Designing a Binder for UPF0235 Protein YM304_42320

The target is UPF0235 protein YM304_42320 from Ilumatobacter.

Target sequence: MAASDWWSATETGITMSIRATPGAKQSAVMEVGPDHVRIRLAARAVEGQANAALVAFVAKLCGVRKSAVTIRRGETSRIKLVAVDGIDAPPPTLT
Starting binder sequence: SEEYSEEDYELLDLIDDQADYYYERFFKAKSIEERIKVLEELLEFVIEMIAILQGNPEYERIIEFLKQEYEEIYKIFLELVYEQ

Predicted complex (target, then binder):
Amino acid sequence: MAASDWWSATETGITMSIRATPGAKQSAVMEVGPDHVRIRLAARAVEGQANAALVAFVAKLCGVRKSAVTIRRGETSRIKLVAVDGIDAPPPTLT
Amino acid sequence: SEEYSEEDYELLDLIDDQADYYYERFFKAKSIEERIKVLEELLEFVIEMIAILQGNPEYERIIEFLKQEYEEIYKIFLELVYEQ
């Protein structure tokens, strides 16, 4: 799949389209699809806990500090646009 | 205070797998109108899951999770409807 379907380069990093769902036993990437990355989170359904878990998980996946990860859109929804500063492309585990 | 069992997690994963059919269509949709229609179908899917599990005490935690998911999806639906 072309690199622009679920992620795009920005001036400082990348953005990724993510569907993130709480209620998992362990946080994990479930599937890398053509239009989004599907992630399950080990977090309760309470929005703040799920968002914090997502930021931590993405930071770990990408090898960056949590402060480099920002939820730009969908902070109150399961469908999110997530920015990661300091990298040029998604990590190998997502390709 | 209520913990999910292994069977609960398995059921939640299966439901999420089925829901992804709707989310894939949502992401691929060409218009706001198509997205709204897909969200309506997803909301119906969630209601059907609740109805199937309703009345069984062993599924009360899953039903509560599904009610929360309904609320979150409904927020997206309303946002799109008001953008038209």

Every structure and every effect described here was computed from modelled interfaces; none was measured in an experiment.

1. Problem: In the first trial, the edit is F65N. Binder residue F65 sits on helix 3 and packs against the target's P22. What happens when this aromatic ring becomes a small polar side chain? Solution: F65N is predicted to bind more weakly, so the template keeps F65. The model does not place N65 reliably, so its contacts are unknown. A likely reason is that asparagine offers less nonpolar surface to the proline.

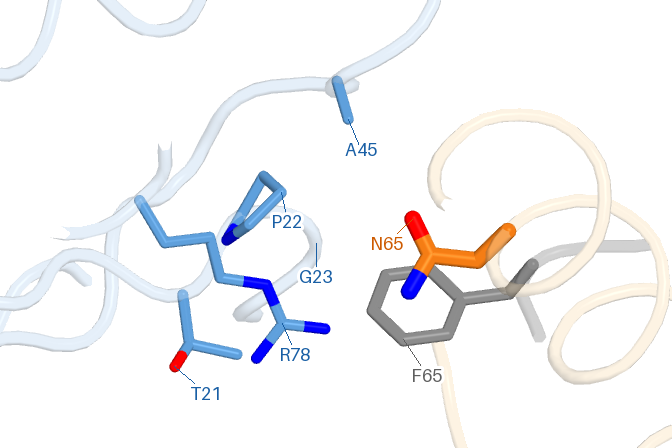
F65N, with the old side chain in gray, the new one in orange and target residues T21, P22, G23, A45 and R78 in blue. The close-ups each come from a single predicted structure, whose polar contacts are dashed; the text goes by what most predictions agree on, which may be fewer bonds.

2. Problem: The edit is E24R, on helix 1. The binder's E24 lies close to the target's E31, a strand residue, and both are negatively charged. Does reversing the binder's charge matter? Solution: Predicted affinity is higher, and E24R joins the template. In the model, R24 forms a salt bridge with E31. The probable explanation is that opposite charges now meet where like charges did before.

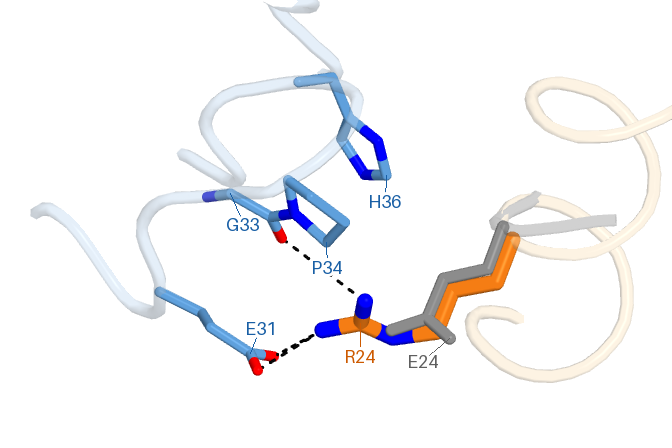
E24R, shown with target residues E31, G33, P34 and H36.

3. Problem: Three edits come together, Y4E + D20N + R24L. On the template, Y4 in the binder's N-terminal loop packs on the target's R44. D20 packs on R19 and forms a salt bridge with it, though it also lies near E31, and R24 pairs with E31. Can the binder spare all three side chains? Solution: Computed binding goes down sharply, and none of the edits is kept. No new side chain has a dependable position. The loss may reflect the charges given up at 20 and 24, but this trial cannot separate the three edits.

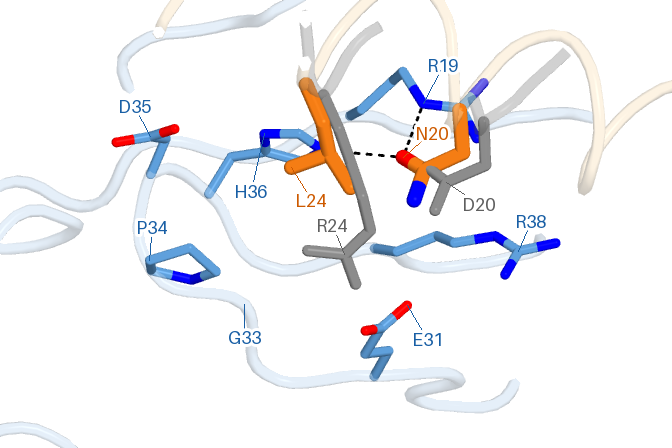
D20N and R24L, shown with target residues R19, E31, G33, P34, D35, H36 and R38.

4. Problem: The edit is Y4V, made alone. Y4 still packs on the target's R44 from the binder's loop. Would a compact nonpolar residue do the same job? Solution: The variant scores below the template, which retains Y4. V4's placement is uncertain. Valine is smaller and has no aromatic ring, so it probably covers less of the arginine.

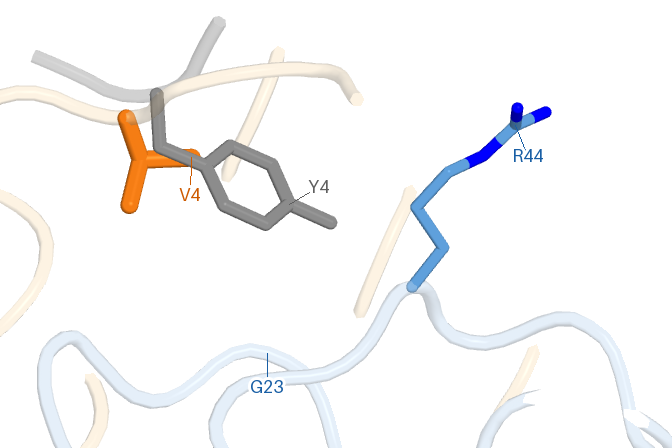
Y4V, shown with target residues G23 and R44.

5. Problem: The edits are D17E + Y23F + F27Y, all on helix 1. D17 forms a salt bridge with the target's R38, Y23 packs on R19 and I79, and F27 packs on D35, H36 and I79. Each replacement resembles the residue it replaces, so is the interface indifferent? Solution: It is not; the trio is predicted to diminish binding, and the template is unchanged. None of the three new side chains is modelled with confidence, so the contacts do not explain the loss or show which edit causes it.

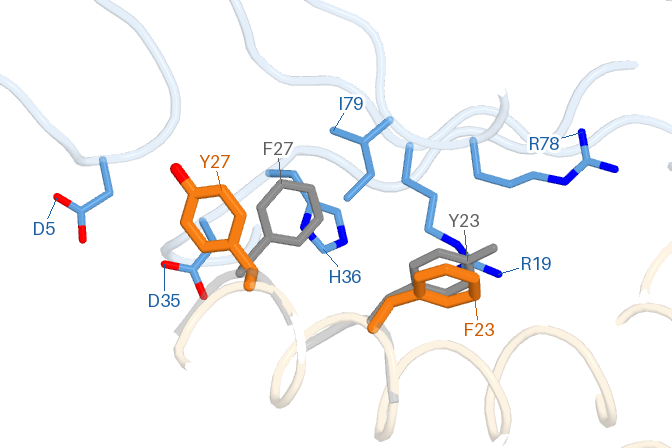
F27Y and Y23F, shown with target residues D5, R19, D35, H36, R78 and I79.

6. Problem: The edits are D17W + F27S. The same two helix 1 positions change more drastically: D17 loses the charge that pairs with the target's R38, and F27 loses the ring that packs on D35, H36 and I79. How much does this cost? Solution: The pair is predicted to bind far more weakly and is dropped. Neither new residue settles into a trustworthy pose. Losing a negative charge and a large nonpolar surface could both contribute, in proportions this trial leaves open.

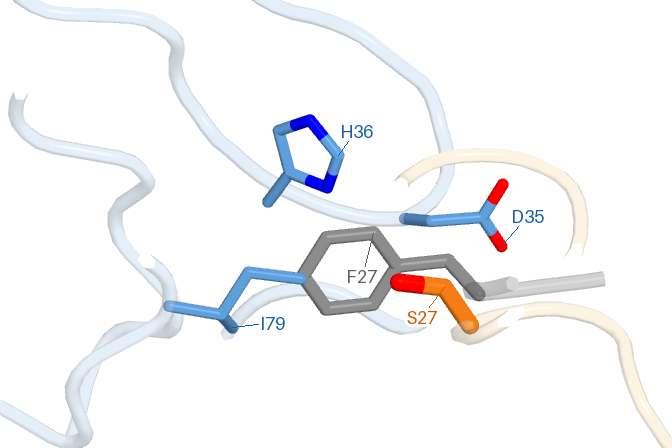
F27S, shown with target residues D35, H36 and I79.

7. Problem: The edits are E6Y + D16E, again on helix 1. E6 packs on the target's K25 and forms a salt bridge with it. D16 forms salt bridges with R19 and R38, hydrogen-bonds to T21 and packs on R40. Does D16's site accept a longer acid while E6 gives up its charge? Solution: Predicted affinity is much lower, and the template stands. Neither replacement has a clear pose. Tyrosine cannot supply the charge that E6 offered K25, but D16E may be equally to blame.

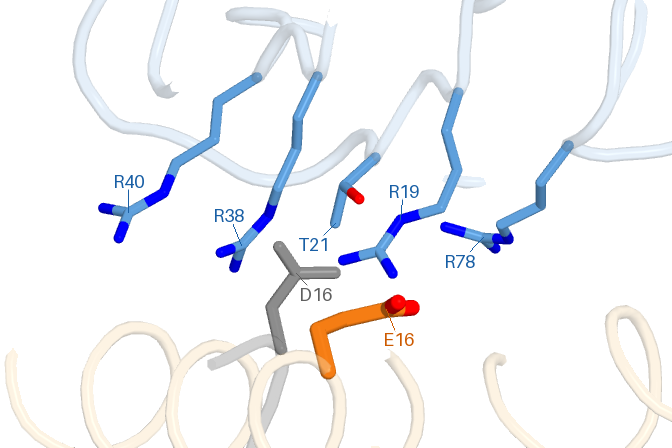
D16E, shown with target residues R19, T21, R38, R40 and R78.

8. Problem: The edit is E72K, on helix 3. E72 packs on the target's R78, a loop residue. What follows from putting a positive charge there? Solution: Computed binding falls by a wide margin, so E72 remains. K72 has no reliable position in the model. Repulsion between lysine and the nearby arginine is a plausible cause.

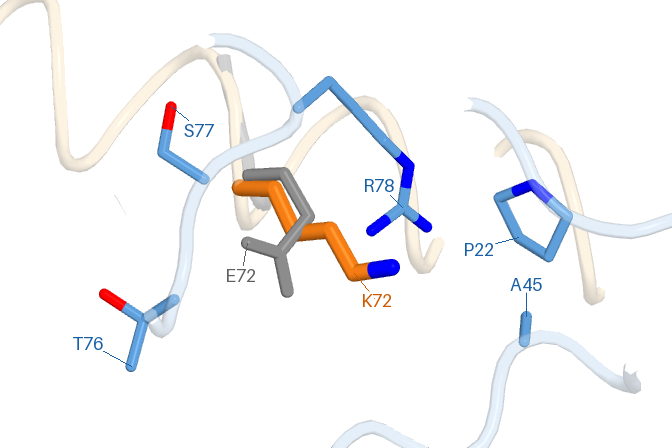
E72K, with the variant laid onto the earlier design's pose, shown with target residues P22, A45, T76, S77 and R78.

9. Problem: The edit is Y4W. Y4 packs on the target's R44, and tryptophan is also aromatic, only larger. Is a bigger ring an improvement? Solution: No, the variant is predicted to bind more weakly, and Y4 stays. W4 makes only slight contact with G23, and its packing on R44 is gone. Elsewhere, the backbone of D16 gains a hydrogen bond to R19, and D20 gains one to H36, yet these do not rescue the score. Tryptophan's extra bulk may fit poorly here.

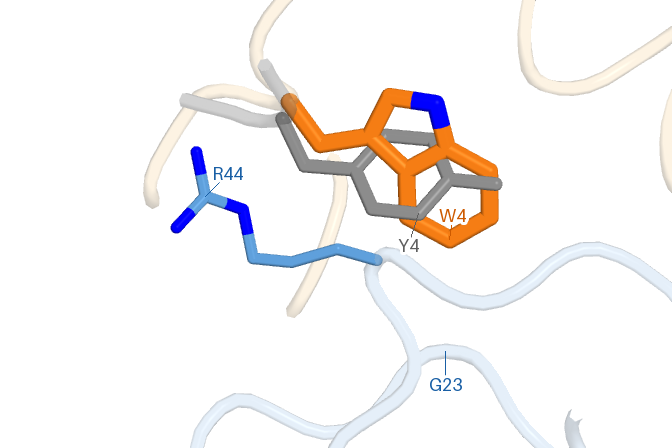
Y4W, shown with target residues G23 and R44.

10. Problem: The edit is E72Q. E72 packs on the target's R78 from helix 3, and glutamine has nearly the same size but no charge. Does the charge matter? Solution: The variant scores above the template, and E72Q is carried forward. Q72 still packs on R78 and now hydrogen-bonds to it, while D20 loses its packing on R19. It seems that a neutral polar side chain can serve this spot without a negative charge.

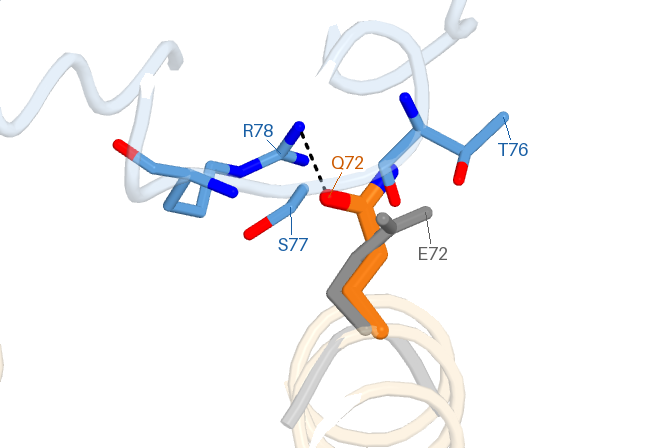
E72Q, shown with target residues T76, S77 and R78.

11. Problem: The edit is D20N, this time alone. D20 forms a salt bridge with the target's R19 and packs on R38, but it also sits near the negative E31. Is a neutral residue of similar size a fair exchange? Solution: Binding is predicted to be far weaker, and D20 is retained. N20's pose is not dependable. Since size barely changes, the lost charge opposite R19 is the likeliest cause.

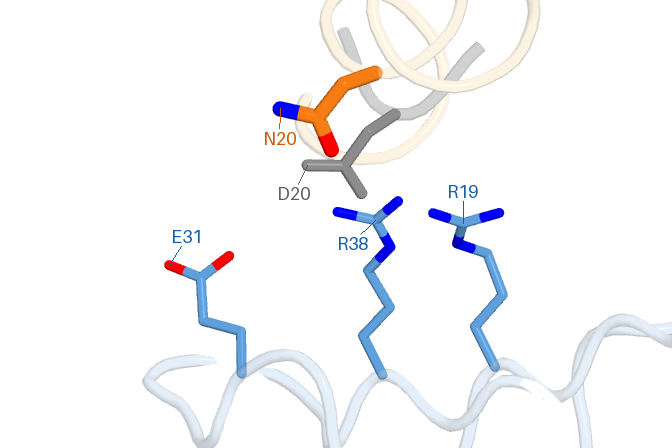
D20N, with the variant laid onto the earlier design's pose, shown with target residues R19, E31 and R38.

12. Problem: The edit is L12I, on helix 1, where L12 packs on the target's G23. Does the branching of the side chain make a difference? Solution: Predicted affinity is essentially unchanged, and the template keeps L12. I12 also packs on G23. D16 and F65 gain packing on T21, and Q72 gains packing on S77, without a visible benefit. The two residues are similar in size and both nonpolar, which fits the even result.

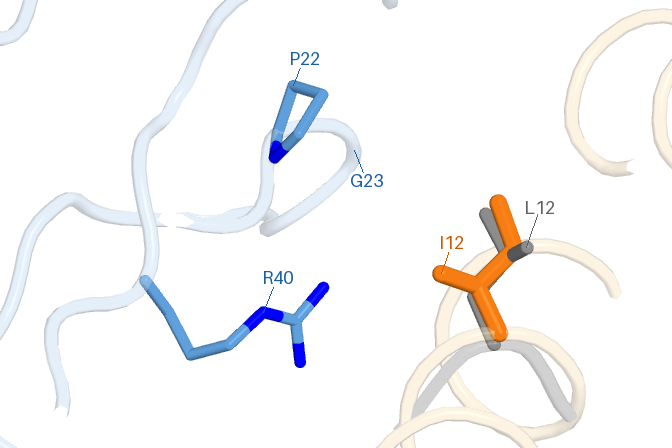
L12I, shown with target residues P22, G23 and R40.

13. Problem: The edits are D13G + D20E + K75N. On helix 1, D13 forms a salt bridge with the target's R40, and D20 forms one with R19 while packing on R38. On helix 3, K75 only grazes T76. What does this mixture do? Solution: It is predicted to boost binding, and all three edits enter the template. G13 retains only marginal contact with R38 and R40. E20 keeps the salt bridge with R19, packs on R19 and R38, and hydrogen-bonds to H36, though it remains near E31. The side chain of N75 hydrogen-bonds to the backbone of T76. The new bonds from E20 and N75 may outweigh the lost one at 13, but the edits were not tested separately.

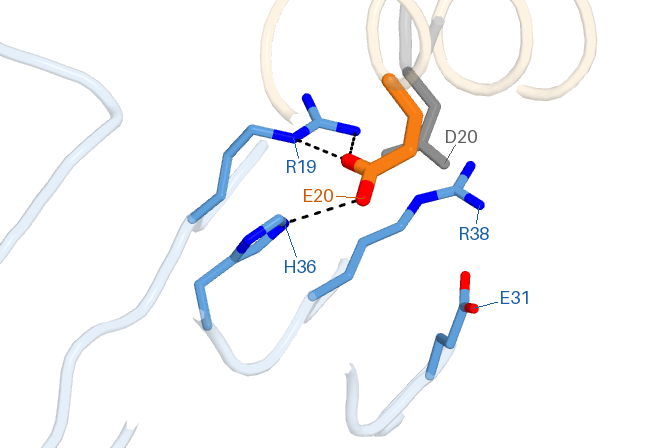
D20E, shown with target residues R19, E31, H36 and R38.

14. Problem: The edit is F65L. On the current template, F65 packs on the target's T21, P22 and A45. Is a nonpolar side chain without a ring enough? Solution: The variant scores below the template, so F65 stays. L65 packs only on A45. The backbone of E2 also loses a hydrogen bond to R44, and Y4 loses its packing there. Leucine's smaller surface probably accounts for part of the drop.

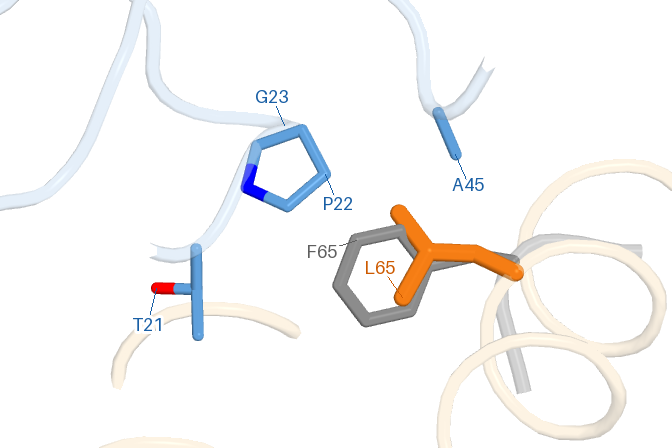
F65L, shown with target residues T21, P22, G23 and A45.

15. Problem: The edits are Y9R + L12M, on helix 1. Y9 packs on the target's G23, A24 and K25, and L12 packs on G23. Can longer, more flexible side chains replace them? Solution: Computed binding goes down, and both edits are discarded. R9 packs on the same three residues, but M12 touches its neighbors only lightly. Y4 and Q68 gain side-chain hydrogen bonds to the backbone of A45, while D16 loses its salt bridge with R40. Placing a positive arginine beside K25 is one likely drawback; the share due to L12M is unknown.

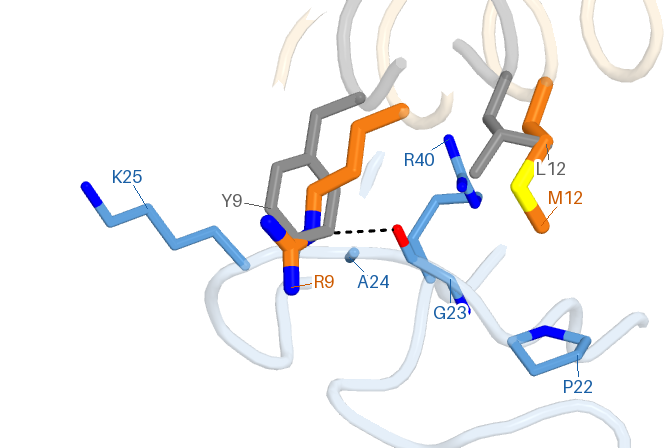
Y9R and L12M, shown with target residues P22, G23, A24, K25 and R40.

16. Problem: The edits are R61D + F65N, both on helix 3. R61 has no lasting contact with the target, whereas F65 packs on T21, P22 and A45. What happens when both change together? Solution: The pair is predicted to bind more tightly, and both edits are carried forward. D61 forms a salt bridge with R44 and packs on A45 and V46. N65 packs on A45 and hydrogen-bonds to R78. Some contacts disappear, including F26's packing on I79. An acid facing R44 is a reasonable explanation, but R61D was never tried alone.

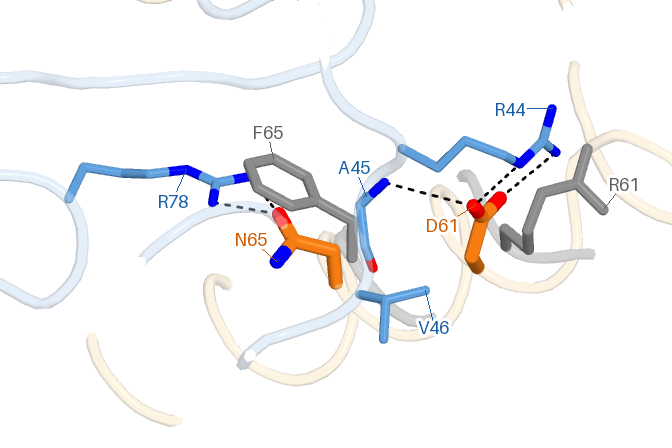
F65N and R61D, with the old binder laid onto the new pose, shown with target residues R44, A45, V46 and R78.

17. Problem: The edits are E2D + L12I + I76L. E2, in the binder's loop, only brushes the target's R44; L12 packs on G23; and I76, on helix 3, packs on T76. Are these conservative swaps harmless? Solution: Together they are predicted to bind more weakly, and the template is unchanged. D2 and I12 repeat the old contacts, but L76 has no steady one. D16 also loses packing on R40, and the backbone of E58 loses a hydrogen bond to R44. The altered shape at 76 may matter, although the edits cannot be separated.

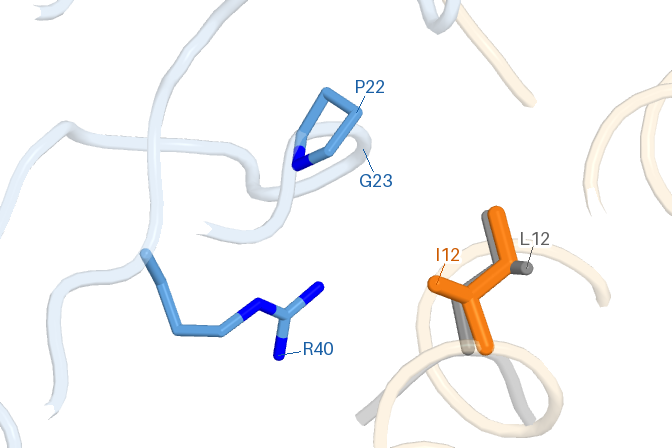
L12I, shown with target residues P22, G23 and R40.

The best design overall is the one from trial 16, which is predicted to bind far more tightly than the starting binder. It carries E24R, E72Q, D13G, D20E, K75N, R61D and F65N.

Final binder sequence: SEEYSEEDYELLGLIDDQAEYYYRRFFKAKSIEERIKVLEELLEFVIEMIAILQGNPEYEDIIENLKQEYEQIYNIFLELVYEQ

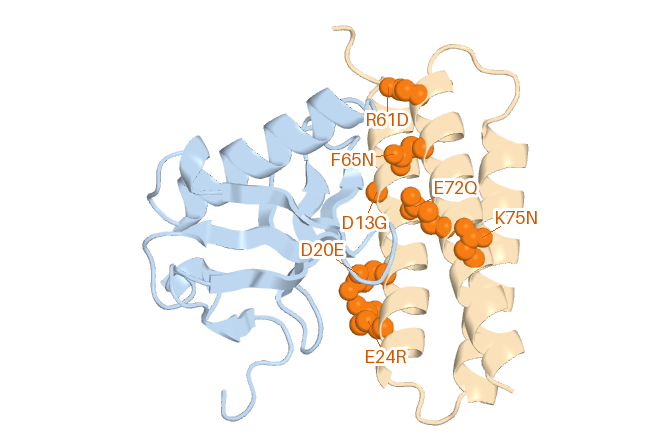
The whole final complex, with the target in pale blue, the binder in pale orange and the side chains that differ from the start as orange spheres.

What does this target want from a binder? The predictions favor charges matched to its own. Position 20 needs an acid facing R19, since asparagine fails there even alone, while glutamate appears in a successful group. Position 24 suits arginine, opposite E31. D16 and D17 face a cluster of arginines and are best left as they are, though their replacements were only tried in company. D61 looks useful against R44, with the same caution.

Position 72 favors neutral, polar glutamine near R78 and S77; lysine should be avoided. Position 4 wants tyrosine, as both valine and tryptophan score lower. Keep Y9 and F27 for their packing, and E6 for its charge opposite K25, though the evidence for each comes from combined edits. Position 12 accepts leucine or isoleucine. Position 65 depends on its surroundings: phenylalanine outscores asparagine or leucine when either is the only edit, yet asparagine succeeds alongside D61 on a later template.